An exposed β-strand offers backbone groups that need hydrogen-bond partners, and water already supplies those. A binder has to replace that water while also accommodating the aromatic, aliphatic and charged side chains around the strand. That is the problem posed by this site on the Phage-Barnase-EndoU-ColicinE5/D-RelE like nuclease 3 domain-containing protein from Candidatus Nomurabacteria.

Target sequence: MKENSNFYVDENLKLKEYLEKAKTLYIKNNEIYCPYFQQKITLNSDGFNHLQFKPNRMPRNISAQIRKLSLLKRALEIIPKIGTLQEYRTRIEKVGKKGNDNFFKTKNVQYWGFHAILQDKKNKIIIVLKQIGDGKIIFWSVMADSKQKLYKDGIEEE

Starting 74-residue minibinder: MPKVTFSEFKEILRQLLEVAEELWAQGRDVSGSVELEVDGRKFYVKYELRGRRVRFYVYYFFNGDLHEQFFIID

Predicted complex (target, then binder):
């Protein structure tokens, strides 16, 4: 950790600042009404952790975390104004632990990707919402550069 | 108002799941097109099955302009 330590320390301090702002946003906006669904979207720890960690539980690199966190406030401001779904994915996933019959329970998992153009009229973001079975719809992710996502193998992979 | 309401989305998805079931029964990769109708409103669909994943490219008109919506089912 001695080589390029000043650069690395700057990025870690920046990430800490973004994380603190994000925690404040999650507390302040733990539920947001979304007119598209006519119900509230929940901001919870699963979604917050997904901004920081990949599905394999490895941390996202620092710049990737900062990029997602820098878009968070705008994403939350857009959720109440969502009008057009662009991407949808559903799949059956194993959830929880094996039951008494030695099988995992499976549930349908749904992902909705809403594309929005930011106020600068140049930048696009994708807001991803997730629902497991009949559970709450949660805020799952935010990302930029929507063109690649239209032809990818799934918005939940990001 | 949404260009495609949540009610319309649910019916489109129901019909696309029926198409996916038929595609999975073929047991091989396929591509093609189909037209759907929801409450008199037409949706034009191109589909691609590769492996178990079905991609649906759904095209529709809203106020005279052509729009698209993507579905992935696996």
């Amino acid at each position: 950790m001695k080589e390029n330590s000043n650069f690395y320390v700057d990025e870690n301090l920046k990430l800490k600042e973004y994380l603190e702002k994000a925690k404040t946003l999650y507390i302040k906006n733990n539920e947001i009404y979304c007119p598209y669904f006519q119900q509230k979207i929940t901001l919870n720890s699963d979604g917050f952790n997904h901004l920081q960690f990949k599905p394999n539980r490895m941390p996202r690199n620092i710049s990737a975390q900062i990029r997602k966190l820098s878009l968070l406030k705008r994403a939350l401001e857009i959720i109440p104004k969502i009008g057009t779904l662009q991407e949808y994915r559903t799949r059956i996933e194993k959830v929880g632990k094996k039951g008494n019959d030695n099988f995992f329970k499976t549930k349908n998992v749904q992902y909705w990707g809403f594309h929005a153009i930011l106020q600068d009229k140049k930048n696009k973001i994708i807001i991803v919402l997730k629902q497991i079975g009949d559970g709450k719809i949660i805020f799952w992710s935010v990302m930029a550069d929507s063109k690649q996502k239209l032809y990818k193998d799934g918005i939940e992979e990001e | 108002m949404p260009k495609v309401t949540f009610s319309e989305f649910k019916e489109i998805l129901r019909q696309l799941l029926e198409v996916a079931e038929e595609l999975w029964a073929q047991g091989r990769d396929v591509s093609g097109s189909v037209e759907l109708e929801v409450d008199g409103r037409k949706f034009y669909v191109k589909y691609e099955l590769r492996g178990r994943r079905v991609r649906f490219y759904v095209y529709y008109f809203f106020n005279g302009d052509l729009h698209e919506q993507f579905f992935i089912i696996d």

Every structure and every verdict on binding here comes from computation, not from experiment.

The binder's fourth strand pairs with the target's strand at Q86, Y88 and T90. Its first helix lies against target Y36, F37, L85 and Y88, and arginines on its third strand reach target D153. Mutations always belong to the binder, and each mutant is built on and compared with the running best, initially the starting design.

## Mutant 1: I73N

Binder I73, on strand 4, rests against target T90. What happens when I73N puts an amide there?

Predicted affinity decreases sharply, and the model finds no reliable placement for the mutant. Isoleucine is β-branched, suits a strand and can cover threonine's methyl group. Asparagine probably serves both purposes poorly.

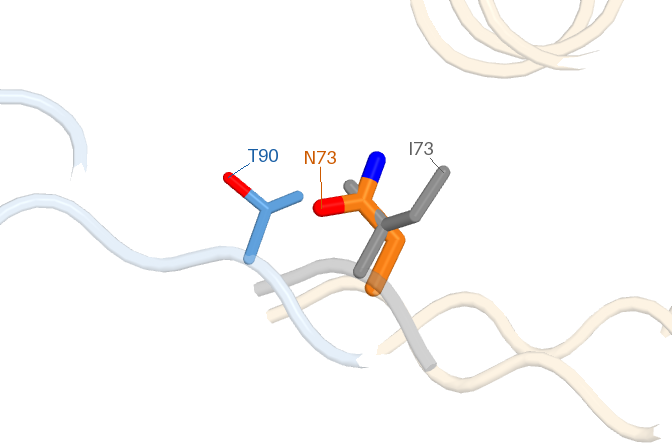
I73N beside target T90, with the old side chain gray, the new one orange and target residues blue, as in all the close-ups. The close-ups each come from a single predicted structure, whose polar contacts are dashed; a bond that most other predictions lack is treated as absent in the text.

## Mutant 2: R53K/I72T

Binder R53, on strand 3, forms a salt bridge with target D153 but sits near the like-charged R89. Binder I72 pairs its backbone with target Y88 and T90 and touches R89 and D153. How does R53K/I72T fare?

It is expected to be a weaker binder. T72 keeps the pairing and the R89 contact, but neither new residue reaches D153, and K53 still faces R89. Lost attraction with continuing repulsion is a plausible cause, though either mutation could be responsible.

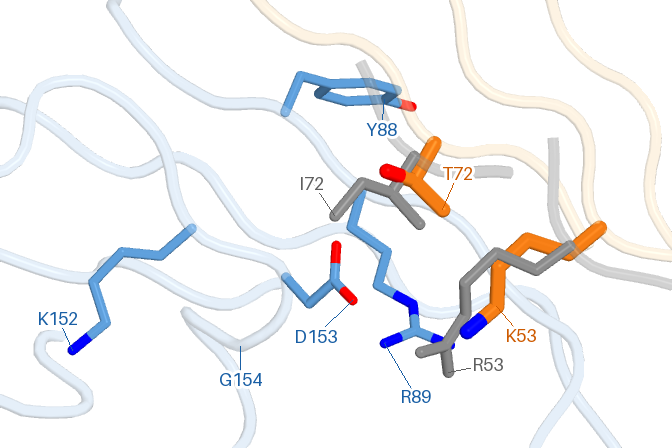
R53K and I72T with target Y88, R89, K152, D153 and G154.

## Mutant 3: R53E

Binder R53 lies between target D153, which attracts it, and R89, which repels it. What does reversing its charge with R53E do?

Predicted affinity is essentially unchanged, and R53 stays. E53 bridges to R89, but the salt bridges to D153 from this position and from binder R55 disappear. Gain and loss seem to cancel.

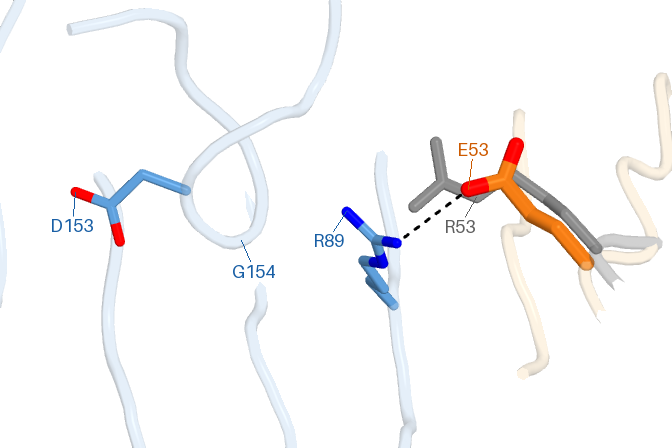
R53E with target R89, D153 and G154.

## Mutant 4: F9W/F71L

Binder F9, in helix 1, lies against target L85 and Y88, and F71 meets Y88 from strand 4. What follows when F9W/F71L enlarges one and shrinks the other?

The mutant is far less likely to bind, by the model, which gives it no dependable pose. Tryptophan may crowd the helix while leucine removes a ring from beside Y88, but the effects cannot be separated.

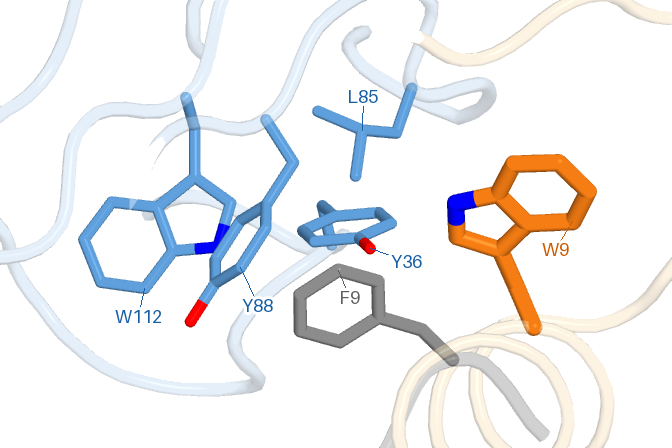
F9W with target Y36, L85, Y88 and W112.

## Mutant 5: F6Y/L13I

In helix 1, binder F6 contacts target Y36 and F37, and L13 contacts Y88. How does the conservative pair F6Y/L13I compare?

It is predicted to bind more tightly and becomes the running best. Both new residues keep their predecessors' partners, and binder F9 now also reaches target W112. The helix may settle more snugly against the aromatic surface, although neither mutation can be credited alone.

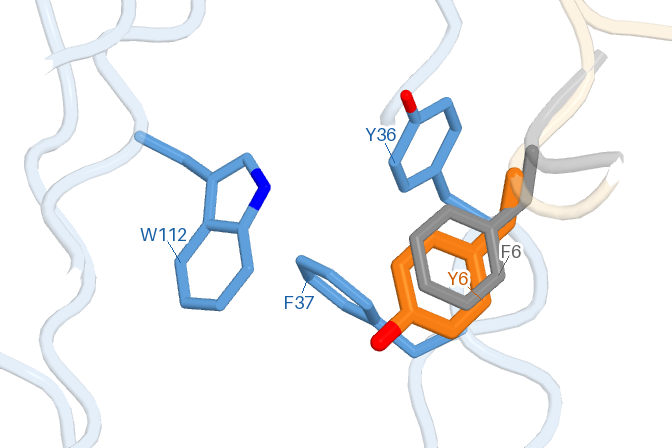
F6Y with target Y36, F37 and W112.

## Mutant 6: Y57P/I72H

Binder Y57, on strand 3, only grazes target L150 and K152, while I72 pairs with the target strand and touches R89. What is the effect of Y57P/I72H?

Predicted affinity decreases steeply, and no trustworthy complex emerges. Proline lacks a backbone NH and fits badly within a sheet, so it may disturb the binder's own fold. A contribution from histidine cannot be excluded.

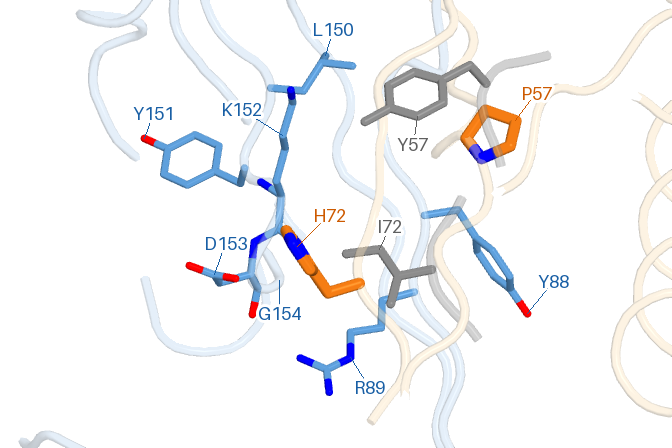
Y57P and I72H, superimposed on the earlier design's pose, with target Y88, R89, L150, Y151, K152, D153 and G154.

## Mutant 7: T5L/I73S

Binder T5, in the opening loop, brushes target Y36, and I73 covers T90. Where does T5L/I73S lead?

The mutant is expected to be a much weaker binder. L5 has no lasting target contact and S73 scarcely reaches T90. Binder P2, K3 and Y6 lose interactions with target Y36, T84 and F37, respectively, despite new contacts from R55 and I72 to target E156. As with asparagine, a small polar residue at 73 seems a poor substitute, though T5L may share the blame.

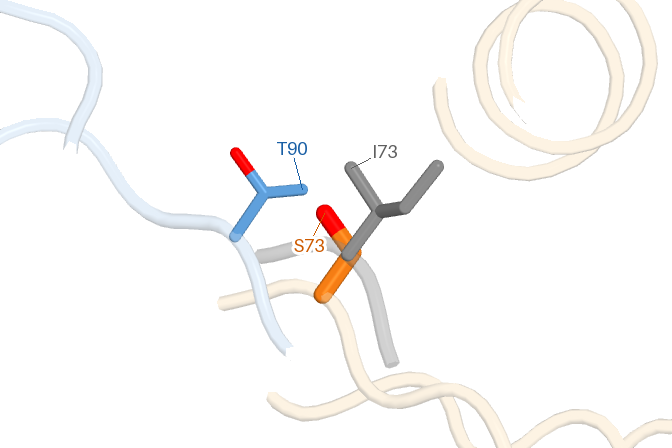
I73S with target T90.

## Mutant 8: L17M/F70M

Binder L17, in helix 1, lightly touches target I92. Binder F70 pairs its backbone with target Q86 and Y88 and leans on L150 and K152. What do the methionines of L17M/F70M bring?

They are expected to reduce affinity greatly. M17 makes no consistent target contact, and M70 keeps the pairing without the side-chain packing. Hydrogen bonds from binder K3 to target T84 and from R55 to the K152 backbone also vanish. Flexible methionine may hold these surfaces less well, at either position.

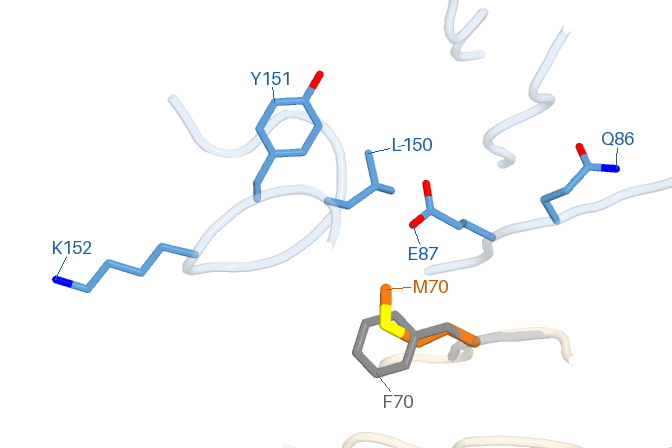
F70M with target Q86, E87, L150, Y151 and K152.

## Mutant 9: K3E/D74F

Binder K3, in the opening loop, hydrogen-bonds to target T84. The terminal D74 forms a salt bridge with target R89 and backbone bonds with T90 and I92. How does K3E/D74F change the picture?

By the model, binding becomes much less likely, with no convincing pose. Phenylalanine cannot replace the acidic side chain beside R89, and glutamate cannot donate a hydrogen bond as lysine does. Either loss could matter.

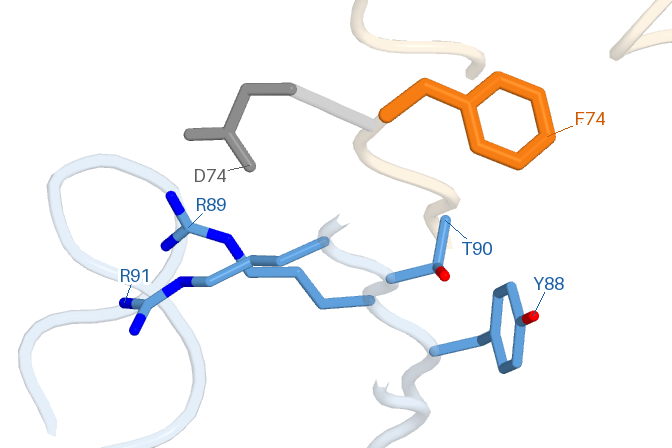
D74F with target Y88, R89, T90 and R91.

## Mutant 10: Y6W

Binder Y6 sits against target Y36 and F37. What does the larger ring system of Y6W do here?

This mutant is predicted to bind more weakly. W6 additionally reaches target W112, and binder E68 picks up target Y151. However, binder P2 leaves Y36, and K3 merely touches T84 instead of hydrogen-bonding to it. The extra bulk probably displaces the opening loop.

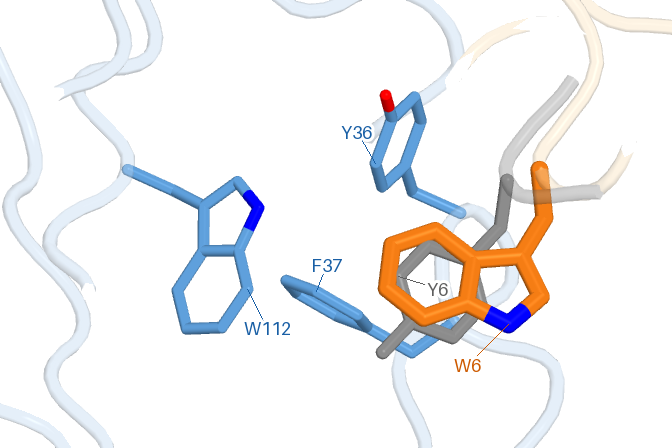
Y6W with target Y36, F37 and W112.

## Mutant 11: Q69M

Binder Q69, on strand 4, hydrogen-bonds to the backbone of target L85. What comes of trading its amide for a thioether with Q69M?

Predicted affinity increases, and M69 joins the running best. It packs against target L85 and Q86. Burying a slender nonpolar chain beside leucine is likely worth more than a hydrogen bond that water could equally provide.

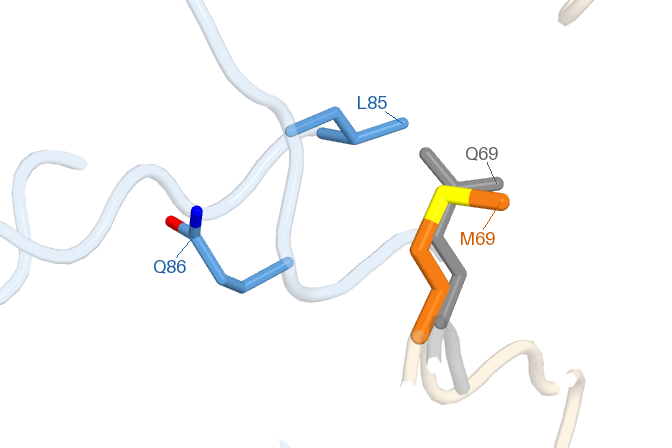
Q69M with target L85 and Q86.

## Mutant 12: F71V

Binder F71 lies against target Y88. How does F71V, with its small, strand-favoring side chain, perform?

The mutation is expected to reduce affinity. V71 still touches Y88, but neighboring F70 loses target K152. Valine presumably covers less of the tyrosine, a cost that its liking for strands does not repay.

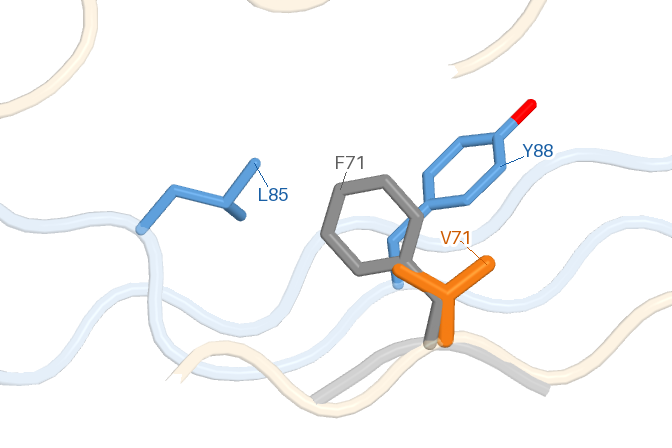
F71V with target L85 and Y88.

## Mutant 13: D74N

Binder D74 bridges to target R89 and pairs its backbone with T90. What happens when D74N keeps the shape but removes the side-chain charge?

The model makes this mutant less likely to bind. N74 loses both interactions and only skims target T90, R91 and I92. Binder R55 and F70 also let go of the target's K152 backbone and Y151, respectively. The charge appears to hold the strand's end in place.

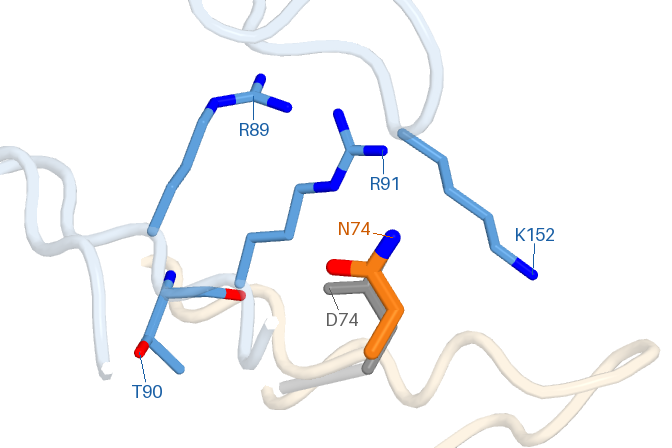
D74N with target R89, T90, R91 and K152.

## Mutant 14: M69F

Binder M69 nestles against target L85 and Q86. What does M69F, which is also nonpolar but aromatic, do?

It is predicted to bind far more weakly. F69 contacts target L85, E87 and Y88, and binder F71 gains T90, but D74 loses its backbone bond to T90. Binder R55 and F70 also lose their holds on target K152 and G154. The rigid ring probably shifts the strand in a way that methionine does not.

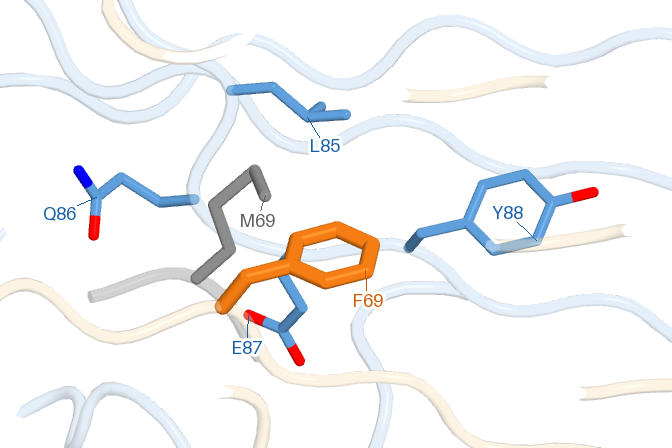
M69F with target L85, Q86, E87 and Y88.

## Mutant 15: Y6F/I72H

Binder Y6 contacts target Y36 and F37, while I72 pairs with the target strand and touches R89 and D153. What is the result of Y6F/I72H?

Predicted affinity holds about level, so the running best stands. F6 keeps the same partners. H72 preserves the pairing, hydrogen-bonds to target E87 and packs against E87, R89 and L150. Those gains may offset the loss of the R53 and R55 bridges to target D153 and of F70's contact with Y151. Since histidine can fit here, proline looks the likelier culprit in Y57P/I72H.

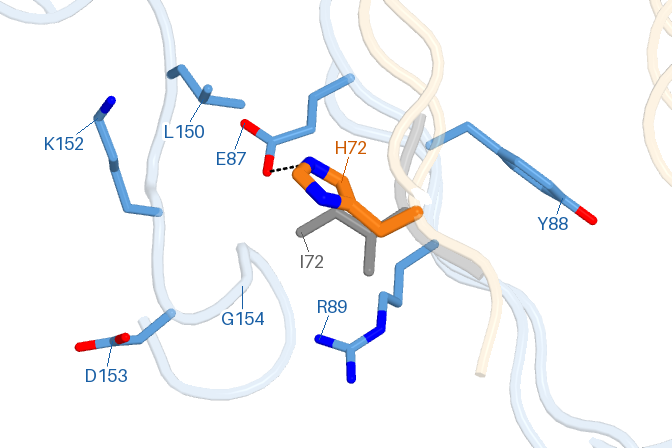
I72H with target E87, Y88, R89, L150, K152, D153 and G154.

## Mutant 16: F71W/D74E

Binder F71 contacts target Y88, and D74 engages R89 and the T90 backbone. What happens when F71W/D74E enlarges both?

The mutant is expected to be a stronger binder, and both mutations carry forward. W71 stays on Y88, while E74 retains aspartate's interactions and also packs against target R91. Binder V4 gains a backbone hydrogen bond to target Y36. A broader ring and a longer acid could each help, but their shares are unknown.

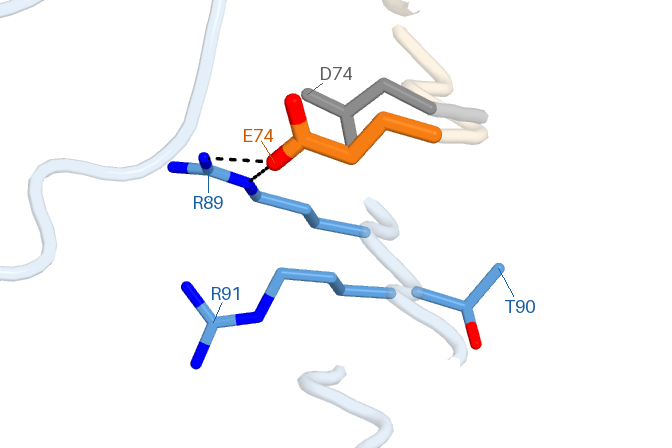
D74E with target R89, T90 and R91.

## Mutant 17: I13W/M69T

Binder I13 touches target Y88, and M69 packs against L85 and Q86. How does I13W/M69T turn out?

Predicted affinity decreases by a wide margin. Yet the old contacts persist, W13 adds a hydrogen bond to Y88, and T69 adds one to the L85 backbone, so the contacts do not explain the drop. Crowding by tryptophan or poorer burial by threonine is possible.

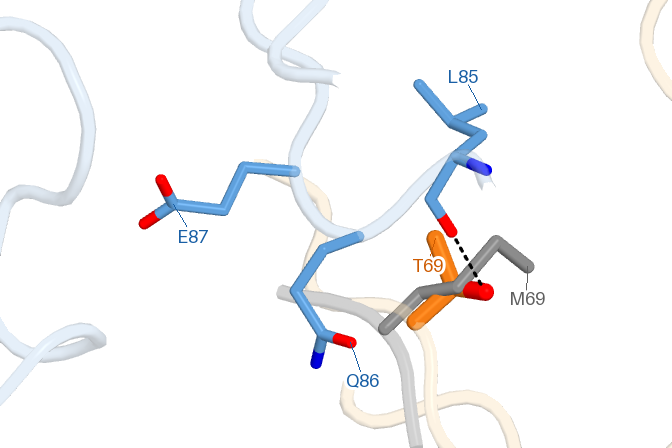
M69T with target L85, Q86 and E87.

## Mutant 18: F70L/W71F

Binder F70 pairs its backbone with target Q86 and Y88, and W71 rests on Y88. What do the smaller side chains of F70L/W71F change?

The mutant is predicted to bind about as tightly, and neither mutation is kept. L70 maintains the pairing and touches target E87 and L150, F71 contacts L85 and Y88, and binder E68 bridges to target K149. In apparent exchange, binder K3 and V4 lose backbone bonds to target G83 and Y36, and M69 loses Q86.

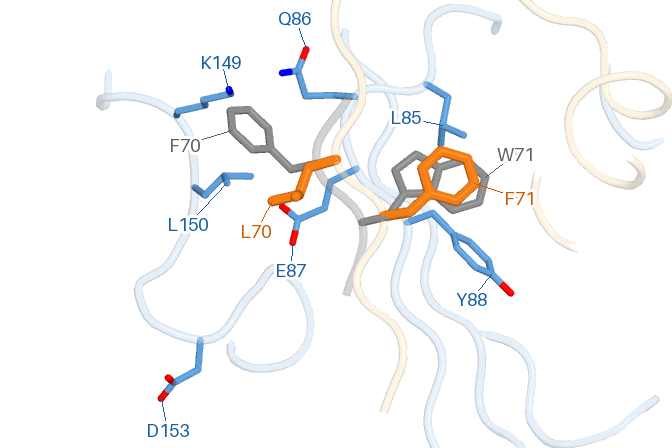
F70L and W71F with target L85, Q86, E87, Y88, K149, L150 and D153.

## What this target asks of a binder

The best design overall is mutant 16, which carries F6Y/L13I/Q69M/F71W/D74E. It is predicted to bind far more tightly than the starting design, with a confidently modelled interface.

Final sequence: MPKVTYSEFKEIIRQLLEVAEELWAQGRDVSGSVELEVDGRKFYVKYELRGRRVRFYVYYFFNGDLHEMFWIIE

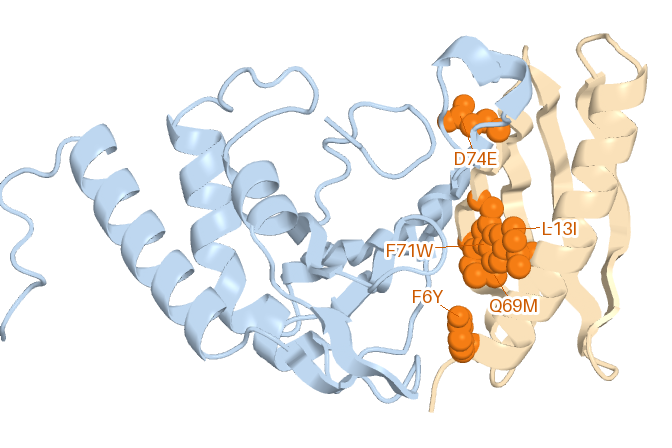
The whole final complex, with the target pale blue, the binder pale orange and side chains that differ from the start shown as orange spheres.

The predictions favor a binder strand whose positions 70, 72 and 74 pair with the target backbone at Q86, Y88 and T90. Along it, they favor methionine at 69 against target L85, an aromatic ring at 71 against Y88, isoleucine at 73 over T90, and an acid at 74 beside R89. Leucine at 70, histidine at 72 and charge reversal at 53 each appear in mutants with little predicted change, suggesting more freedom there.

In the helix, the favored set is tyrosine or phenylalanine at 6 against target Y36 and F37, phenylalanine at 9 among L85, Y88 and W112, and an aliphatic residue at 13, with the opening loop close to Y36, G83 and T84.

The predictions argue against oversized rings at 6 and 69, valine at 71, small polar residues at 73 and an uncharged side chain at 74. Less certainly, because they come only in double mutants, they also disfavor tryptophan at 9 or 13 and proline in strand 3. Added contacts do not ensure higher predicted affinity, especially when they come at the expense of the strand pairing or the opening loop.